# Tuning a minibinder for a Bradyrhizobium DUF2489 protein

How does a binder cover an oily surface that has charged residues in and around it? This site on the DUF2489 domain-containing protein from Bradyrhizobium mixes leucine, proline, methionine and tryptophan with glutamate and arginine. Burying nonpolar groups is generally favorable, but shielding a charge from water is costly unless it finds a partner.

Every structure and binding outcome described here comes from a computer prediction, not from a measurement.

Target sequence: MSWNESEIMEARHAIFGAAQDMLAGKLTYIEGARKIVAAWRASKLDERDADVLPFVGIDSETEALPFGEMRAHWQPAALDALRPEIDRMEVWARQLGELRCRNLVARFSSGQIKIEKF

Starting minibinder, 93 residues: KTLKERIIDMLYAVGYAAAVNAGVEDFPSSKEELAERIEEILKKFPELVSEKGKPISRAQFIELWRRAGEAARKGPKAFFAEVAAFLEEVRNQ

A model of the two together, with the target as the first chain:
Amino acid sequence: MSWNESEIMEARHAIFGAAQDMLAGKLTYIEGARKIVAAWRASKLDERDADVLPFVGIDSETEALPFGEMRAHWQPAALDALRPEIDRMEVWARQLGELRCRNLVARFSSGQIKIEKF
Amino acid sequence: KTLKERIIDMLYAVGYAAAVNAGVEDFPSSKEELAERIEEILKKFPELVSEKGKPISRAQFIELWRRAGEAARKGPKAFFAEVAAFLEEVRNQ
């Protein structure tokens, strides 16, 4: 068994899971973009993948916004003041990312992108 | 990354993805080719893409992506025209 192949499959599983969670409403598109970008290099998907590139843009433009554990380090009033901007950015991120997620899920589900070895 | 580089990178990501989704076959697939075309446009609006000028705001940056992405679905000619038109509108505000 190739350890390199195992890393690729783990990264692809992370991308597939993030796409599913975004479509299901379990993950925001901003947080989802961060997960996809973090897994992208190891996944060996093309650097110009049309379904990944928009998430690179989303991640880059939302880098400073507090999500996940970072929210715990912010005062509640500061988080409230950021809410309108976060909401606008999330609307934008969804507009860019929703079709990408549907395409990724379809490509993974059909085996066009390999996710498991047999 | 400079503001100009951010504009070029995002226009590539959004435009290429939207063009592929719409089945546009003559859209630049090379980031380098698209960047050259965008840089030609940006040279006409140097104050909007420089920190020392009157750079586009974050809200304008986001609106540019939305409009450019929609225009890319119509083809590369519409895409580049929309980028130029948007920047002209910002300049005149």
């Amino acid at each position: 068994m190739s350890w390199n192949e195992s890393e690729i499959m783990e990264a692809r599983h992370a991308i597939f899971g993030a796409a599913q969670d975004m479509l299901a409403g379990k993950l925001t598109y901003i947080e989802g973009a961060r997960k996809i970008v973090a897994a992208w290099r190891a996944s060996k998907l093309d650097e110009r993948d049309a379904d990944v590139l928009p998430f690179v843009g989303i991640d880059s433009e939302t880098e400073a916004l507090p999500f996940g554990e970072m929210r715990a380090h912010w005062q509640p009033a500061a988080l409230d003041a950021l809410r309108p901007e976060i909401d606008r950015m999330e609307v934008w991120a969804r507009q860019l990312g929703e079709l990408r997620c549907r395409n990724l899920v379809a490509r993974f589900s059909s085996g066009q992108i390999k996710i498991e070895k047999f | 990354k400079t503001l100009k580089e951010r504009i070029i990178d995002m226009l590539y990501a959004v435009g290429y993805a939207a063009a592929v989704n719409a089945g546009v076959e003559d859209f630049p697939s090379s980031k380098e080719e698209l960047a050259e075309r965008i840089e030609e446009i940006l040279k006409k609006f140097p104050e909007l893409v420089s920190e020392k000028g009157k750079p586009i705001s974050r809200a304008q940056f986001i609106e540019l992506w939305r409009r450019a992405g929609e225009a890319a679905r119509k083809g590369p000619k519409a895409f580049f025209a929309e980028v130029a038109a948007f920047l002209e509108e910002v300049r005149n505000q």

Each design is made from the current lead, the best design so far, and compared with it. The starting minibinder is the first lead.

## V14→R + R58→Y + W65→Y

What do V14→R in binder helix 1 and R58→Y + W65→Y in helix 3 do together? They give a far poorer predicted binder. In the lead, V14 rests on target L96 and W65 on target W92, while R58 forms a salt bridge with target E85 and a hydrogen bond to the backbone of target E61. The variant cannot be placed reliably on the target, and no single substitution can be blamed.

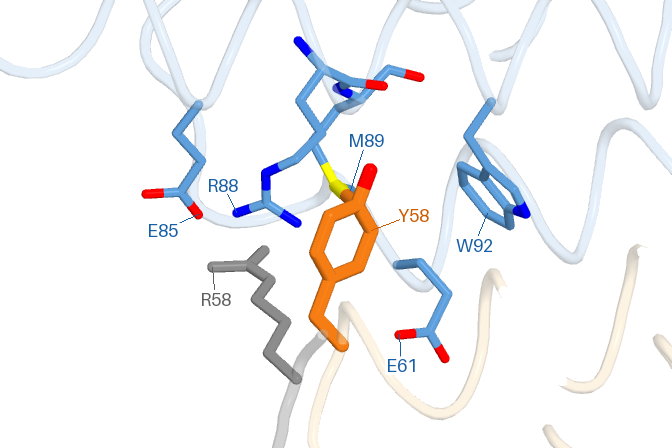
R58→Y is shown with the old side chain in gray, the new one in orange, and target E61, E85, R88, M89 and W92 in blue. Only one of the repeated predictions is pictured each time, with dashes for its possible hydrogen bonds; only those that persist from model to model count as bonds in the text.

## R67→E

How does the charge reversal R67→E in helix 3 fare? It underperforms in silico. Binder R67 has no lasting contact with the target, and the variant's binding mode is uncertain, so contacts do not explain the result.

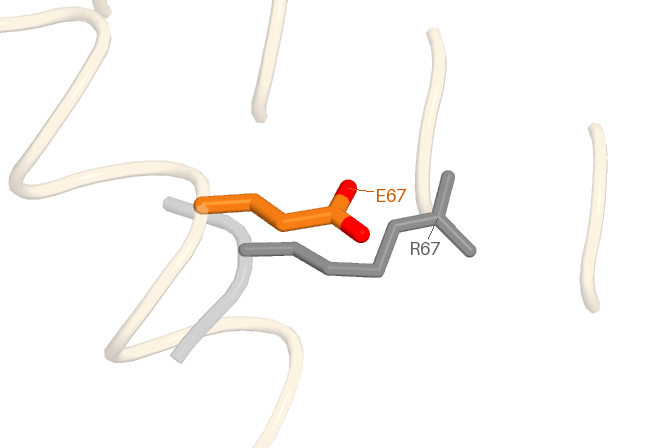
R67→E is shown with no target residue near enough to draw.

## R6→V

What follows from R6→V, early in helix 1? The design is expected to be a much weaker binder. Binder R6 forms a salt bridge with target E61, which valine cannot do, and the variant finds no dependable position. This glutamate may need a positive partner.

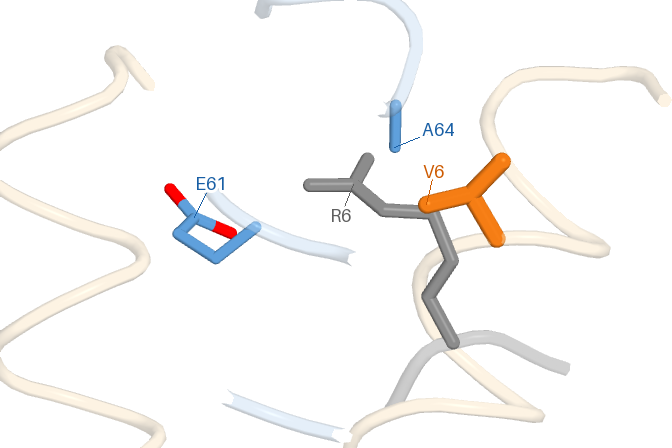
R6→V appears beside target E61 and A64.

## V20→L

Does the extra carbon of V20→L in helix 1 matter? The substitution is strongly disfavored by the calculation. Binder V20 sits against A50 in a target loop. With leucine the complex is poorly defined, perhaps because the longer side chain crowds that loop.

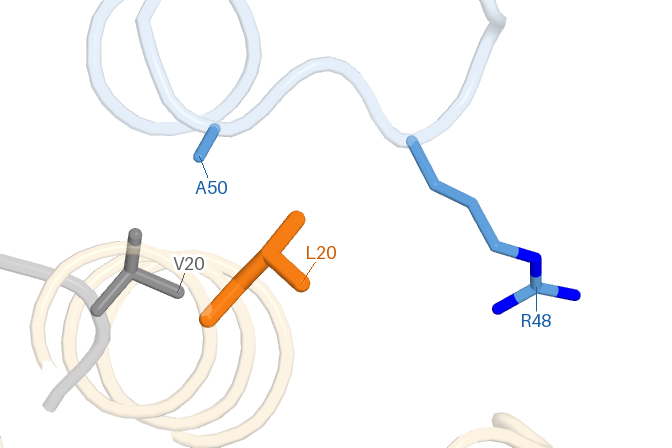
V20→L is drawn with target R48 and A50.

## Y16→I

What happens when Y16→I trades a ring for a branched chain in helix 1? The change is predicted to be highly deleterious. Binder Y16 also lies against target A50, and no convincing arrangement emerges with isoleucine. A broad, flat ring may cover this loop better.

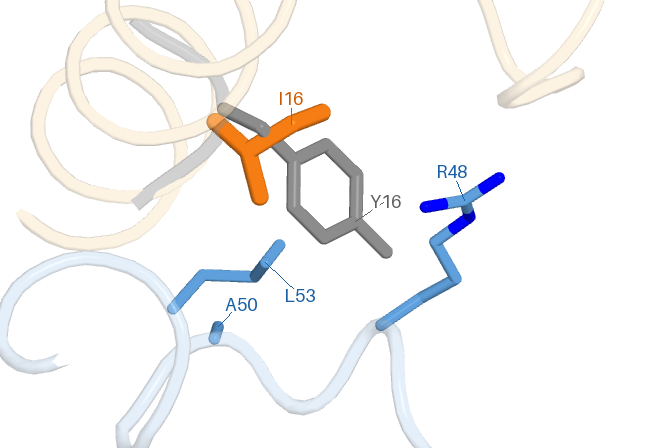
Y16→I is shown near target R48, A50 and L53.

## A17→M

How is the longer side chain of A17→M received in helix 1? The design underperforms by a wide margin in silico. Binder A17 nestles against target A50 and P54, whereas the variant has no trustworthy placement. Alanine's small size probably lets the helix approach closely.

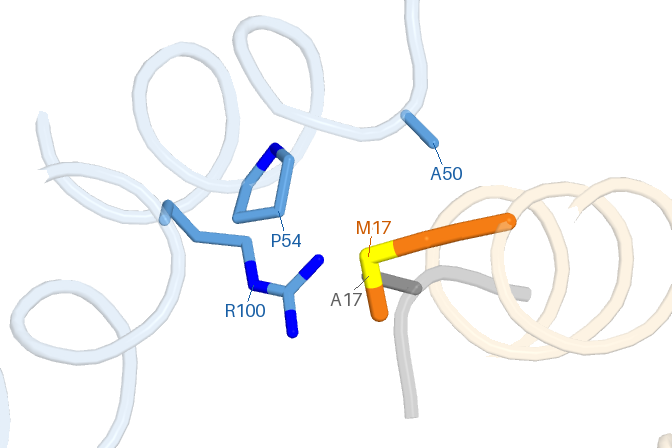
A17→M appears with target A50, P54 and R100.

## Y16→Q + A17→W + W65→L

What comes of rearranging aromatic groups across helices 1 and 3 with Y16→Q + A17→W + W65→L? The result is a much poorer predicted binder. The original residues cover target A50, P54 and W92, and their replacements yield no reliable complex. Crowding at binder position 17 would agree with the methionine result, but the effects cannot be separated.

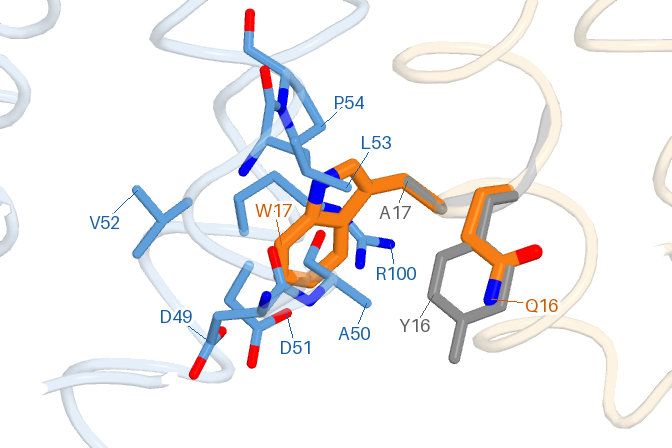
Y16→Q + A17→W is laid onto the earlier design's pose, beside target D49 through P54 and R100.

## M10→I

Does the nonpolar exchange M10→I in helix 1 make a difference? It is disfavored by the calculation. Binder M10 lies across target G57 and W92, and where the variant would sit is unclear. Flexible, unbranched methionine may follow this surface more easily than isoleucine.

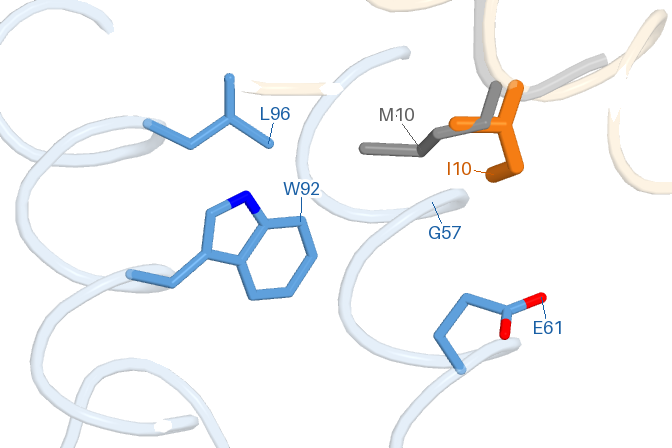
M10→I is shown among target G57, E61, W92 and L96.

## R58→F

What is the effect of R58→F in helix 3? The design is expected to be a far weaker binder. Phenylalanine can reproduce neither arginine's salt bridge to target E85 nor its hydrogen bond to the target E61 backbone, and no clear binding mode remains. The same loss of charge may have contributed in the design containing R58→Y.

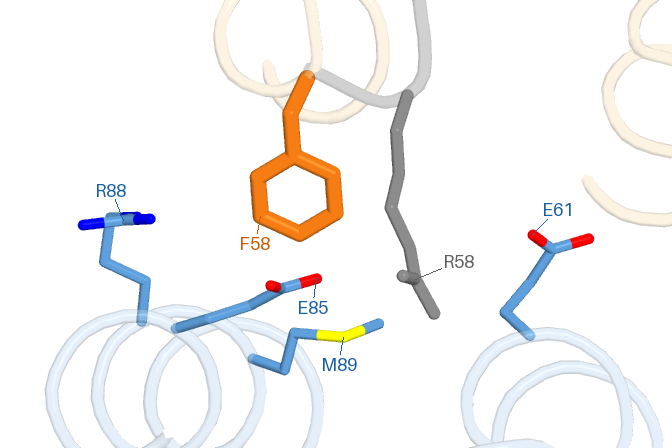
R58→F is drawn with target E61, E85, R88 and M89.

## N21→D

What happens when N21→D turns an amide in helix 1 into an acid? The design is a better predicted binder and becomes the current lead. Binder N21 leans on target L99, whereas D21 forms a salt bridge with target R100. That pairing presumably outweighs repulsion from nearby target D51. Binder W65 also gains contact with target L96.

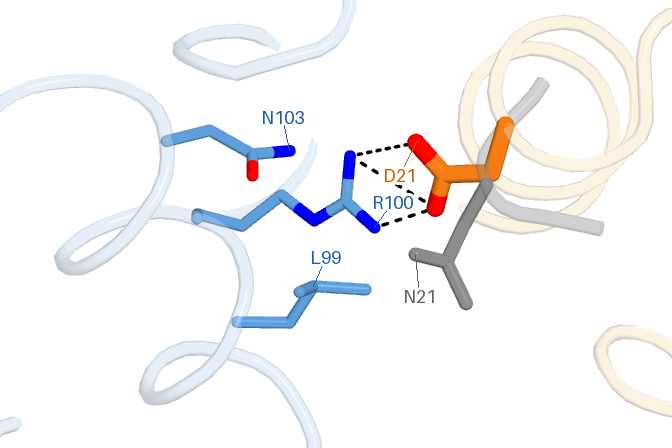
N21→D appears beside target L99, R100 and N103.

## D21→A

How does trimming the same position with D21→A turn out? It is predicted to be deleterious, so D21 stays. Alanine gives up the salt bridge and only grazes target R100, supporting the idea that aspartate's charge is what helps.

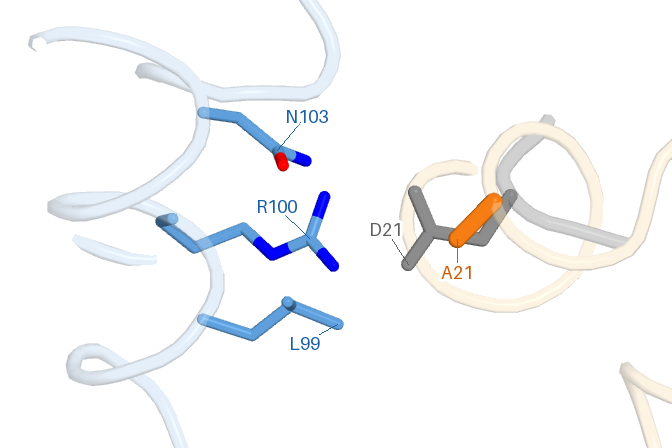
D21→A is shown with target L99, R100 and N103.

## F61→R + W65→Y + F86→Y

What results from F61→R + W65→Y + F86→Y, which adds polar groups to helices 3 and 4? The design outperforms the current lead in silico, and all three substitutions are carried forward.

Binder F61 merely rests against target E61, but R61 forms a salt bridge with it. Binder W65 contacts target W92 and L96, while Y65 lies against target E61 and hydrogen-bonds to it. Binder position 86 has no persistent target contact in either form. Elsewhere, binder K1 loses a hydrogen bond to target S60, and binder R6 loses its bridge to target E61. The new partners for that glutamate plausibly explain the gain, although no substitution is tested alone.

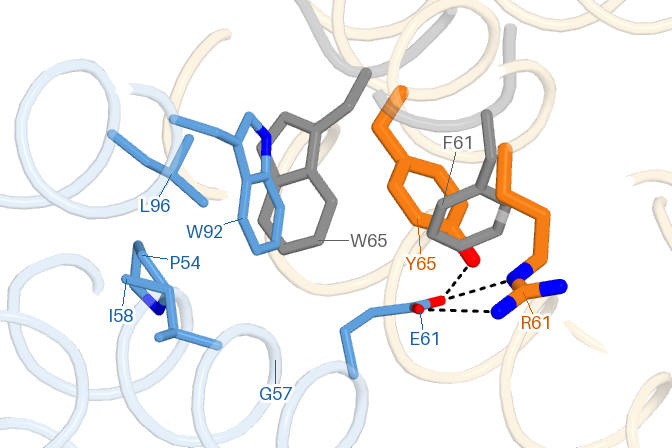
F61→R + W65→Y is drawn with target P54, G57, I58, E61, W92 and L96.

## R6→P + A13→L + D21→N

How does helix 1 respond to R6→P + A13→L + D21→N? The combination is heavily disfavored by the calculation. In the current lead, R6 touches target E61 and pairs with target E63, A13 meets target L53, and D21 pairs with target R100. The variant has no credible placement. Proline may distort the helix, leucine may crowd the interface, and asparagine removes a charge, but their shares are unknown.

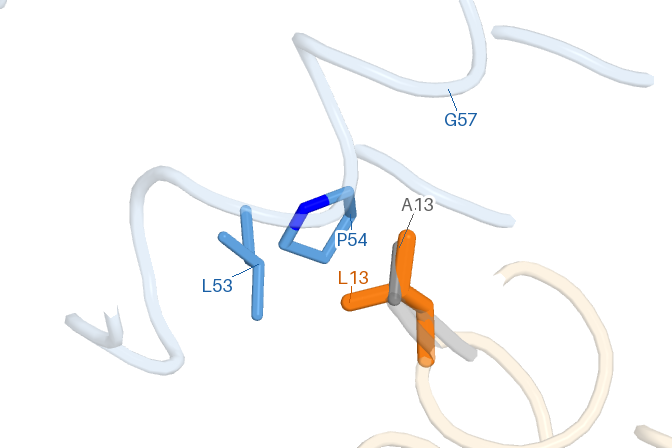
A13→L appears near target L53, P54 and G57.

## R6→S

What does R6→S do on its own? It is predicted to be neutral, and the lead keeps R6. Serine loses arginine's contacts with target E61 and E63 and makes no steady ones itself. The contrast with R6→V may arise because binder R61 now pairs with target E61, though serine and valine are never compared in the same background.

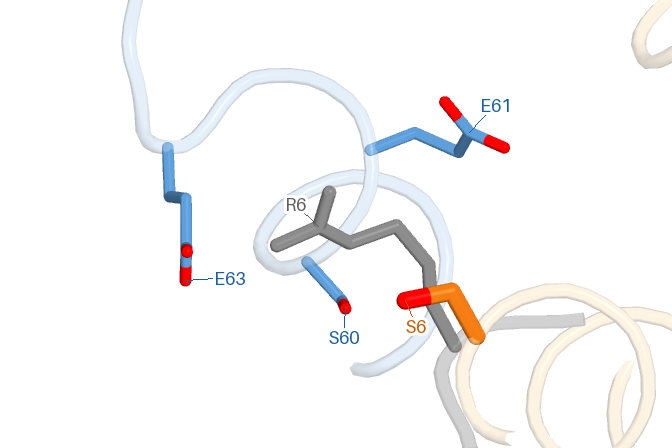
R6→S is shown beside target S60, E61 and E63.

## A13→G

What happens when A13→G removes a methyl group from helix 1? The design is favored by the calculation and becomes the current lead. Binder A13 presses on target L53, while G13 only brushes target L53 and P54. Meanwhile, binder D9 gains packing and a hydrogen bond with target S60, and binder K1 gains a backbone hydrogen bond with target E63. Glycine usually costs helix stability, but here it may let the helix settle closer.

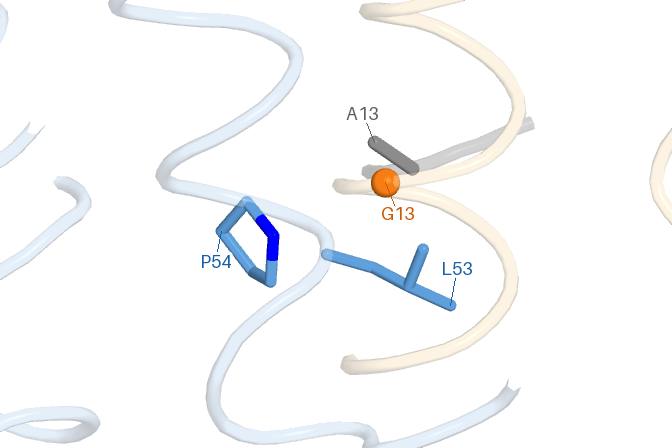
A13→G is drawn with target L53 and P54.

## D21→Y

How does an aromatic ring, introduced by D21→Y, compare with the acid? It makes a far poorer predicted binder. Tyrosine lies against target R100 and N103 but forfeits the salt bridge, and binder K1 and D9 lose their new contacts. Binder A17 gains contact with target A50, and binder R58 a hydrogen bond to the target E61 backbone, yet these apparently cannot compensate.

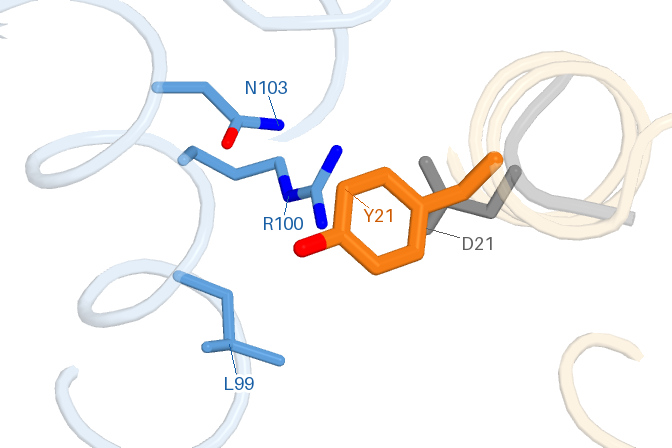
D21→Y appears with target L99, R100 and N103.

## A17→M alongside G13

How does A17→M behave in the current lead? The design is expected to be a weaker binder, so A17 stays. Alanine touches target P54, while methionine also reaches target L96 and R100. However, binder M10 loses contact with target E61, and binder Y65 with target W92. Extra bulk here seems to disturb packing elsewhere.

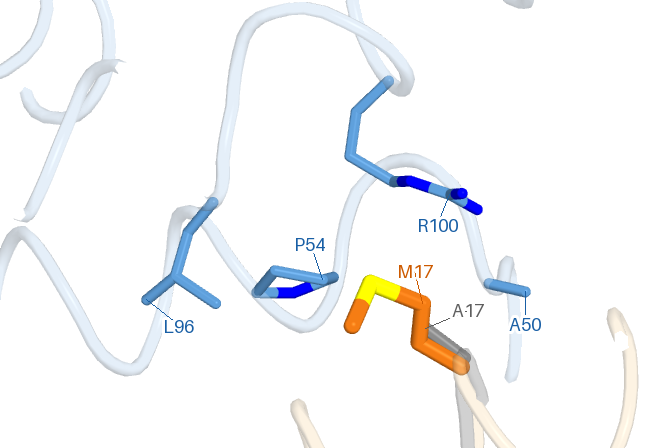
A17→M is shown among target A50, P54, L96 and R100.

## Y12→W + S29→D + I62→R

What is the net effect of Y12→W + S29→D + I62→R, in helix 1, a loop and helix 3 respectively? The design performs about as well as the current lead in silico and is not carried forward. Binder W12 keeps the contact with target L53 and adds target R48, while binder D29 preserves the backbone hydrogen bond to that arginine. Binder R62, like isoleucine, covers target M89 and W92. It also pairs with target E85 but approaches the like charge of target R88. Gains and costs may cancel.

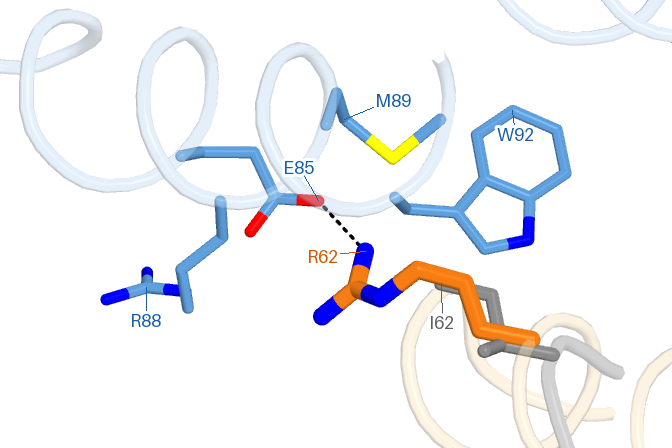
I62→R is drawn with target E85, R88, M89 and W92.

## What this target wants from a binder

The best design overall carries A13→G + N21→D + F61→R + W65→Y + F86→Y. It is a far better predicted binder than the start, and its interface is modelled with confidence.

Final sequence: KTLKERIIDMLYGVGYAAAVDAGVEDFPSSKEELAERIEEILKKFPELVSEKGKPISRAQRIELYRRAGEAARKGPKAFFAEVAAYLEEVRNQ

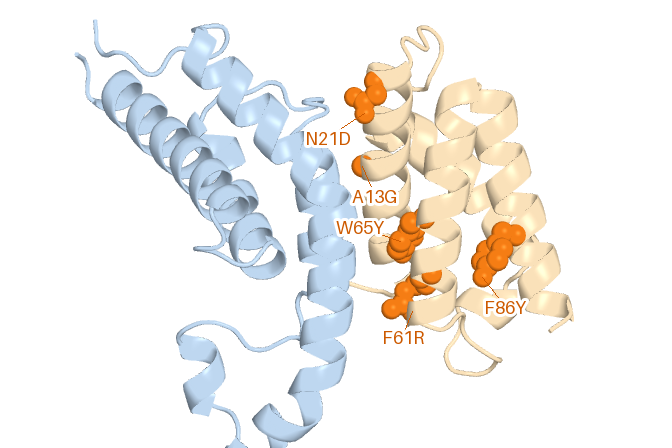
The whole final complex is shown with the target in pale blue, the binder in pale orange, and side chains that differ from the start as orange spheres.

The predictions favor an interface carried by binder helices 1 and 3, with partners for the target's charges: aspartate at binder position 21 for target R100, and arginine at 58 for target E85. Binder R61 and Y65, favored as part of a combined change, both engage target E61.

For packing, they favor small residues where helix 1 passes target L53 and P54, namely glycine at binder position 13 and alanine at 17. They also prefer methionine at 10 against target G57 and W92, and tyrosine at 16 and valine at 20 against the target loop around A50. Binder V14 and I62 complete the cover over target L96, M89 and W92, though neither is varied alone.

The predictions argue against adding bulk at binder positions 17 and 20, putting isoleucine at 10 or 16, removing the charge at 21 or 58, or reversing it at 67. They also suggest keeping a positive partner for target E61, with binder R6 appearing dispensable once R61 fills that role.